Designing a small helical binder for a Kyrpidia ABC transporter related protein

The site on this ABC transporter related protein from Kyrpidia posed a mixed chemical problem. Aromatic and aliphatic side chains lay among arginines and glutamates, so a binder had to cover an oily surface while accommodating the charges around it. All structures and binding effects described here were predicted by computation, and none was measured in a laboratory.

Target sequence: MIELRRASIIRNGRILLYPVNLTLESGVLATVTGPNGAGKTTLLRLMSGLWRPSEGEVLLDGESPSARHRGQIGLVLQESMLYGGLTVRENLRFFGRLYRVSDLENRIHDLANELRFERRLNDPVSVLSKGYTQRVTLARALLPKPRLLLLDEPFDGLDPSVRGLVKEVLALRVAEGATAVVVTHDLKLTPHADVQIQLNRGRVAVVSPGNKVS

Starting design, a 71-residue minibinder: MSALEELKKLKKEDFDPEDDFLESIHDIVLALMSDDPKGIKVVFKIMEKAPKSDFSDEELFDLVLKLIKEF

Folding the sequences together gives this model.
Amino acid sequence: MIELRRASIIRNGRILLYPVNLTLESGVLATVTGPNGAGKTTLLRLMSGLWRPSEGEVLLDGESPSARHRGQIGLVLQESMLYGGLTVRENLRFFGRLYRVSDLENRIHDLANELRFERRLNDPVSVLSKGYTQRVTLARALLPKPRLLLLDEPFDGLDPSVRGLVKEVLALRVAEGATAVVVTHDLKLTPHADVQIQLNRGRVAVVSPGNKVS
Amino acid sequence: MSALEELKKLKKEDFDPEDDFLESIHDIVLALMSDDPKGIKVVFKIMEKAPKSDFSDEELFDLVLKLIKEF
């Protein structure tokens, strides 16, 4: 369960997010929509603990996020955070070590099969297509089996088959009890969403239960 | 002040010797990746050097602090 209690972000005298009150339970998928510049990425940074709230608080399972919660949050921003000078496997090993992932080589192998990049494990990241880079980025975030997934446009720029695969993998993690927050402009590719969040000019509103994708 | 500029002020003795070095490295990496383009370059430099040696957790932590100060 993640909770925001009057949490705001103010940078250089500008309000980037007005005070947010929001609670998302385990096993919930929430979508975040809104115009560009409305604060969607700022909301993900706040929930992840990358940015501290200027006022209010963010709570993960009733406690402020801390180093002891690392591995409990999977974050995919528009930057892949993969180093192009290393292979896919080497990138995943680096982060897997930091997360203290048990049985890391098997975990990497399982994710590579699930996300269908096993034949690229020894390729440098620099030679990957956008579709492969996105799947490896998702695998990086999934390595520690996080309870909270924060995804910024995870379907953007992917062909239909890769979008479907990413949708299925995300839906499985939510069915297993993860909370997912997905910034997206394409609700048809989002798994069955439980909560819809709209952002406009730094203001967050819970609008309705998510719509079924037909 | 950027996350990189704040992290340059850190010394090894500022970290509890009972703390897990990997936890400290992870926190540093997350801070560097947050909103500073120079910080991302530091993370990439760490990633470039880490696989070339069989670093212990403490040796990797020492490398991280060294690379932060070099930028």

The binder's second helix lay along target L50, R70, M81, L98 and Y99, while its third covered target Y83, L86, F94 and F95. Binder D20, D27 and D57 paired with target arginines. Each trial made two edits to the working design, the best so far, and was compared with it.

Trial 1 made M33Q and M47L, and the calculation strongly disfavored it. Binder M33 had rested against target M81, and binder M47 had nestled among target Y83, L86, N91, F94 and F95. The variant could not be placed reliably on the target, so its contacts offered no explanation.

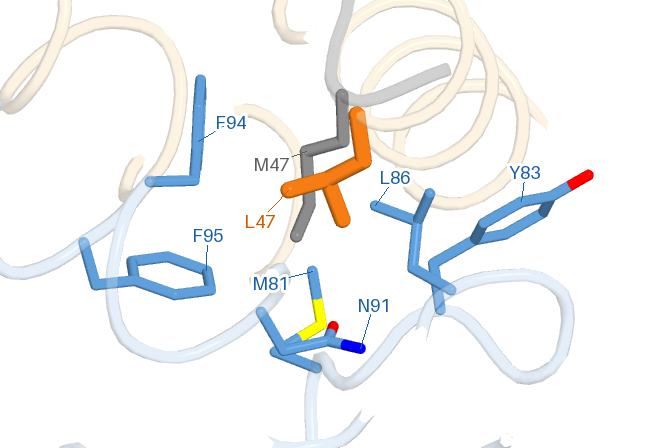
M47L near target Y83, L86, F94 and F95, with the old side chain gray, the new one orange and target residues blue. Throughout, dashed lines are the polar contacts of just the one model drawn; the discussion ignores those that don't recur across predictions.

Trial 2, M47W with E48M, gave a large predicted loss. Both binder positions had touched target Y83, but again no dependable binding arrangement emerged. A rigid tryptophan may have been too bulky for the space that flexible methionine filled, though it was not tested alone.

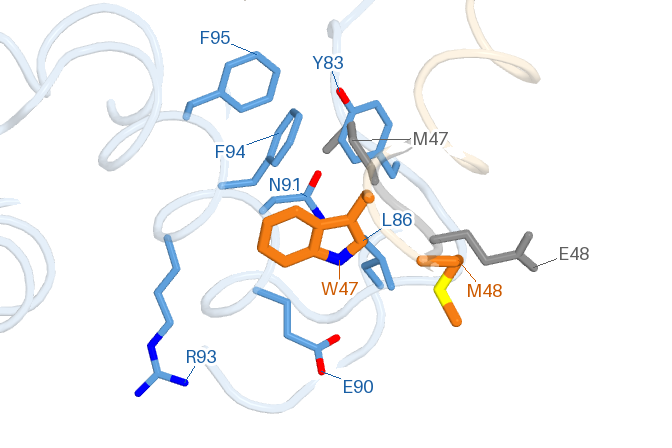
M47W and E48M beside target Y83, L86, N91, F94 and F95.

With M33W and D57Q in trial 3, predicted affinity was much lower. The tryptophan retained target M81 and reached target R140, and binder V43 also met M81. However, neutral Q57, in the fourth helix, gave up the aspartate's salt bridges to target R97 and R100. The added contacts may not have repaid that lost charge pairing.

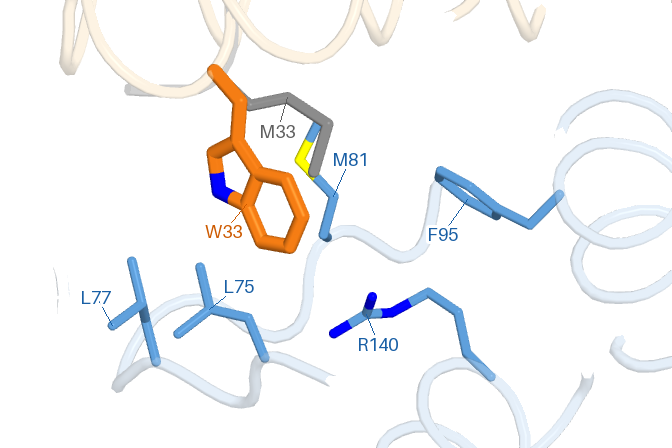
M33W among target L75, L77, M81, F95 and R140.

Trial 4 combined M47L with E48A and was far inferior by the score. Alanine still touched target Y83. Leucine kept target Y83, F94 and F95 but missed L86 and N91, suggesting that its shorter, branched chain filled this pocket less completely than methionine. The starting sequence remained the working design.

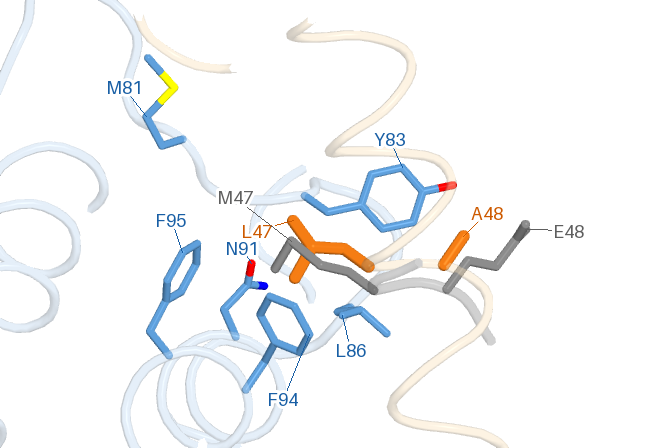
M47L and E48A with target Y83, L86, N91, F94 and F95.

S34T and I40R, in trial 5, brought a predicted gain. In the second helix, threonine's extra methyl group plausibly explained why position 34 now reached target L77 as well as L50. In the third, isoleucine had made no consistent contact, whereas arginine grazed the oppositely charged target E79. Binder H26 also gained a hydrogen bond to target Y99, and binder V29 met target F94, although binder F44 left target L82. Credit could not be divided, and both edits entered the working design.

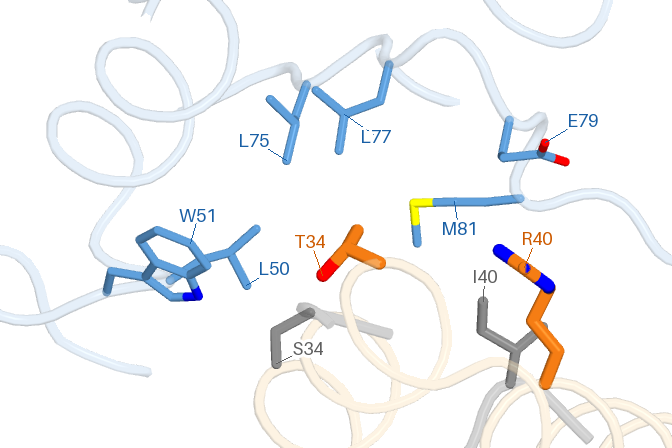
S34T and I40R near target L50, L77 and E79.

Trial 6 introduced I25L and L30F into the second helix, and predicted affinity was lower. Position 25 stayed against target L98, but phenylalanine at 30 touched only target M81, where leucine had also reached L50. Binder L22 lost target L98, and the bond between binder H26 and target Y99 disappeared. The ring may have shifted how the helix sat.

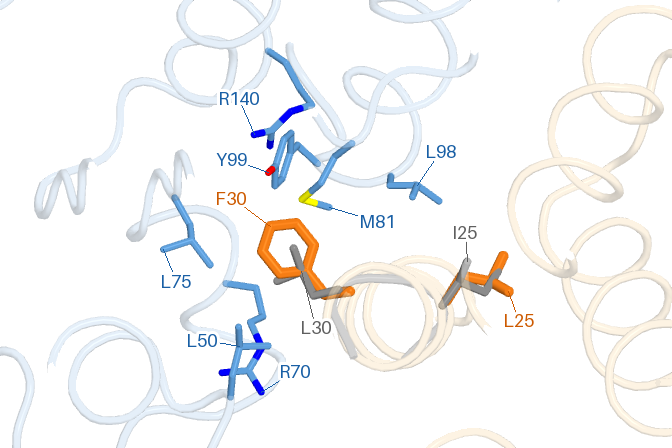
L30F and I25L with target L50, M81, L98 and Y99.

The calculation disfavored trial 7, E23D with V29A. Aspartate kept target A67 and exchanged contact with target R68 for a salt bridge to R100, while binder D57 lost its own bridge to that arginine. Alanine abandoned all of valine's contacts with target F94, F95 and L98, probably leaving that hydrophobic patch less well covered.

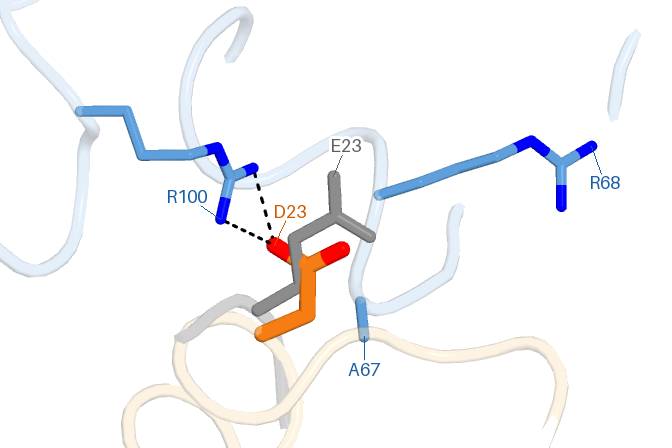
E23D beside target A67, R68 and R100.

Trial 8 paired H26E with R40L and produced a large predicted loss. Histidine had lain against target R70, L98 and Y99, hydrogen bonding to the tyrosine. Glutamate merely touched Y99, so a charge complementary to R70 did not secure a contact with it. Leucine at 40 still brushed target E79 but offered no positive charge. Binder L22 and L30 also lost hydrophobic contacts, and either edit could have contributed.

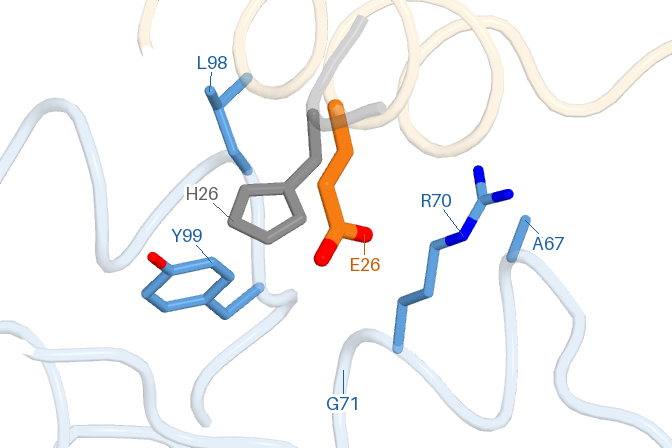
H26E with target R70, L98 and Y99.

E18Q and A50I made trial 9 inferior by the score. In a binder loop, position 18 traded a salt bridge with target R68 for a hydrogen bond, probably a weaker attraction. In the third helix, isoleucine touched target F94 just as alanine had, finding no new partner for its extra bulk.

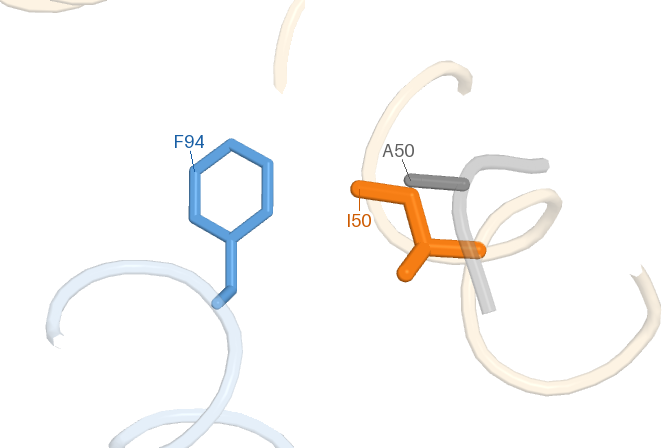
A50I next to target F94.

Predicted affinity was far lower in trial 10, which made L22F and L30I. Phenylalanine kept only target R100 of leucine's partners R97, L98 and R100. Isoleucine, branched close to the backbone, only skimmed target L50, M81 and Y99. Binder K52 gained a salt bridge to target E90, but binder H26 lost its hydrogen bond to target Y99 and binder D57 its bridge to target R97. The substitutions seemed to loosen the fit of the second helix despite remaining hydrophobic.

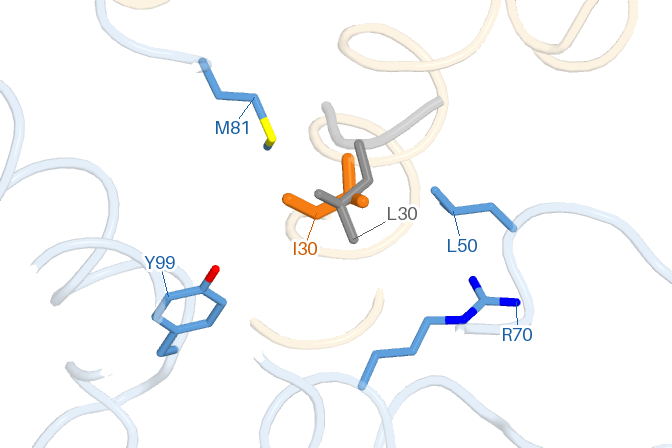
L30I near target L50, M81 and Y99.

Trial 11, D19E with F44K, was heavily disfavored by the calculation. The longer loop residue at 19 lost contact with target A67. Lysine at 44 still lay against target Y83, but a flexible, charged chain was probably a poorer partner for that ring than phenylalanine.

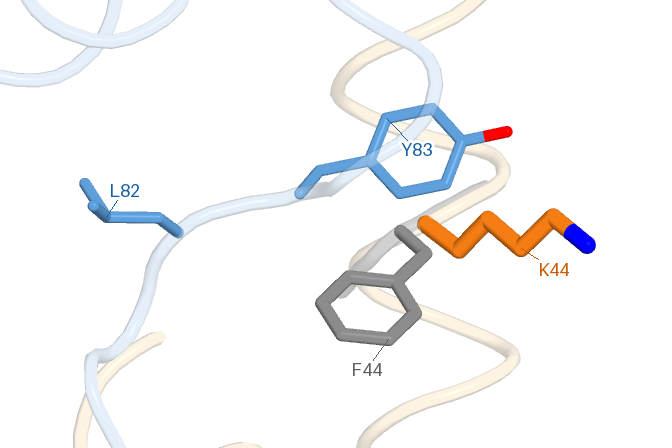
F44K beside target L82 and Y83.

Trial 12 made H26R and P51T and was superior by the score. Arginine retained contact with target L98 and Y99 and hydrogen bonded to the backbone of target A67 in place of Y99, despite approaching the like-charged target R70. In the third helix, threonine met target L86 and E90, where proline had made no lasting contact in the working design. These additions apparently outweighed a few lost contacts, including that of binder L30 with target L50. Both edits were carried forward.

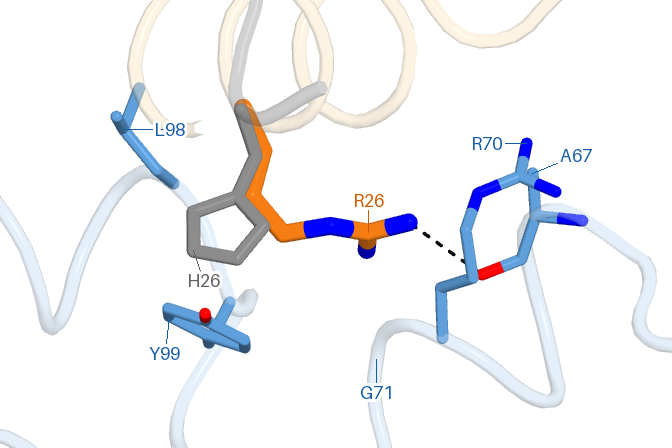
H26R with target A67, R70, L98 and Y99.

L30M and G39S left predicted affinity essentially unchanged in trial 13. Methionine met target M81 as leucine had, and binder T34 picked up that residue too. Position 39, in the third helix, stayed out of steady contact either way. The working design was retained.

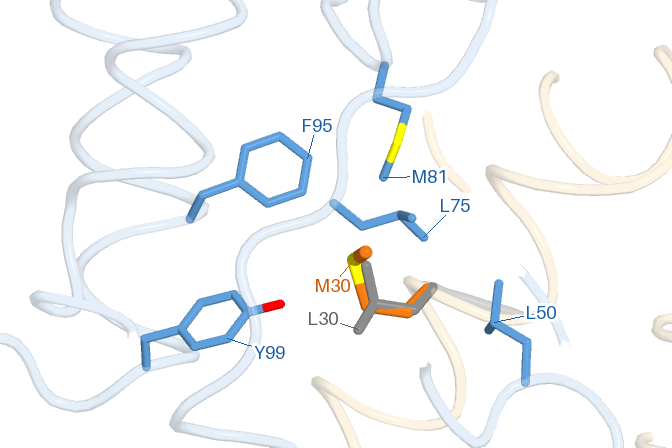
L30M near target L50, M81 and Y99.

A large predicted loss followed R26Q and F44Q in trial 14. Glutamine at 26 still touched target L98 and Y99, but bonded to the backbone of L98 rather than A67. Binder T34 lost its backbone hydrogen bond to target R45. Glutamine at 44 remained against target Y83, so, as with lysine, proximity may not have replaced what an aromatic ring supplied.

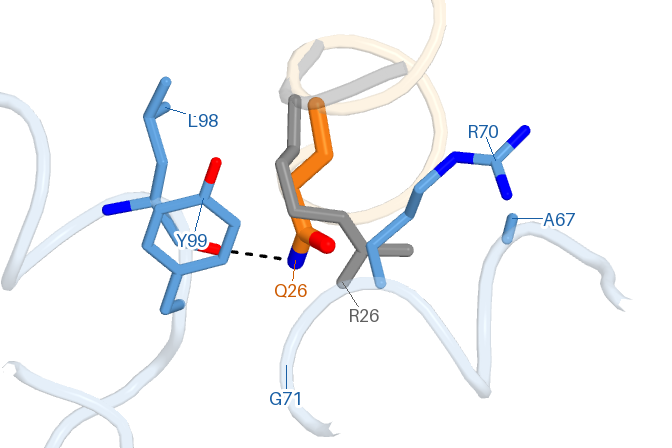
R26Q with target A67, R70, L98 and Y99.

Trial 15 tried L22Y with S56R, and predicted affinity was lower. Tyrosine hydrogen bonded to target R97 and touched L98 and R100, while loop position 56 only grazed R97 before and after. Binder D57 lost its salt bridge to R97. The new positive charge may have interfered, but that bridge had also vanished with phenylalanine at 22, so a ring there was another possible cause.

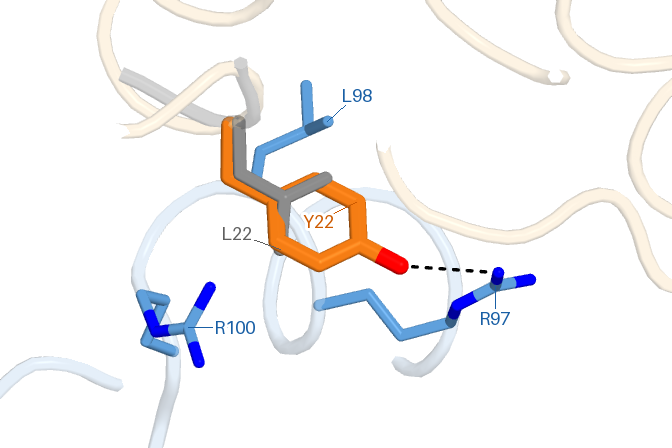
L22Y among target R97, L98 and R100.

The best design overall came from trial 12 and carried H26R, S34T, I40R and P51T. It was far superior to the start by the score, with a confidently modelled interface in which binder R40 formed a salt bridge to target E79.

Final design: MSALEELKKLKKEDFDPEDDFLESIRDIVLALMTDDPKGRKVVFKIMEKATKSDFSDEELFDLVLKLIKEF

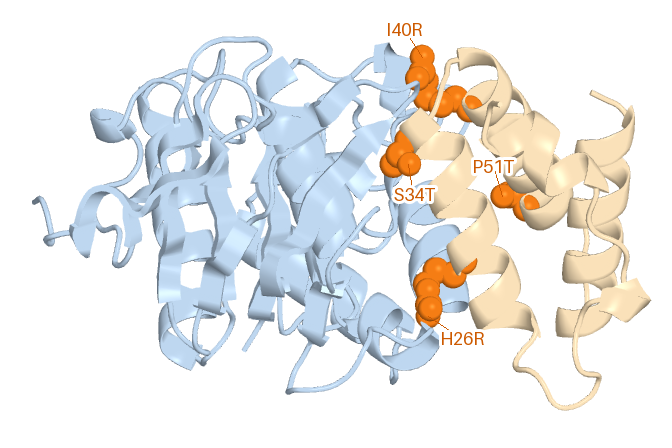
The final complex, with the target pale blue, the binder pale orange and side chains that differ from the start as orange spheres.

The predictions favored a binder with a closely fitted hydrophobic center, although paired edits made every single-position preference an inference. That center used binder M47 among target Y83, L86, N91 and F94, binder F44 against target Y83, and binder V29 against target F94 and L98. Binder I25 covered target L98, and binder I46 and A50 flanked target F94. Target M81 was met by binder M33 and by leucine or methionine at 30.

Around this center, the predictions favored acidic binder D20, D27 and D57 facing target R70, R97 and R100, with leucine at 22 alongside the last two. They also favored arginine at 26 reaching the target A67 backbone, arginine at 40 facing target E79, and threonines at 34 and 51. Changes to avoid, on this computed evidence, were replacing M47, shrinking V29, making F44 polar, putting rings at 22 or 30, and neutralizing the acids at 18 or 57.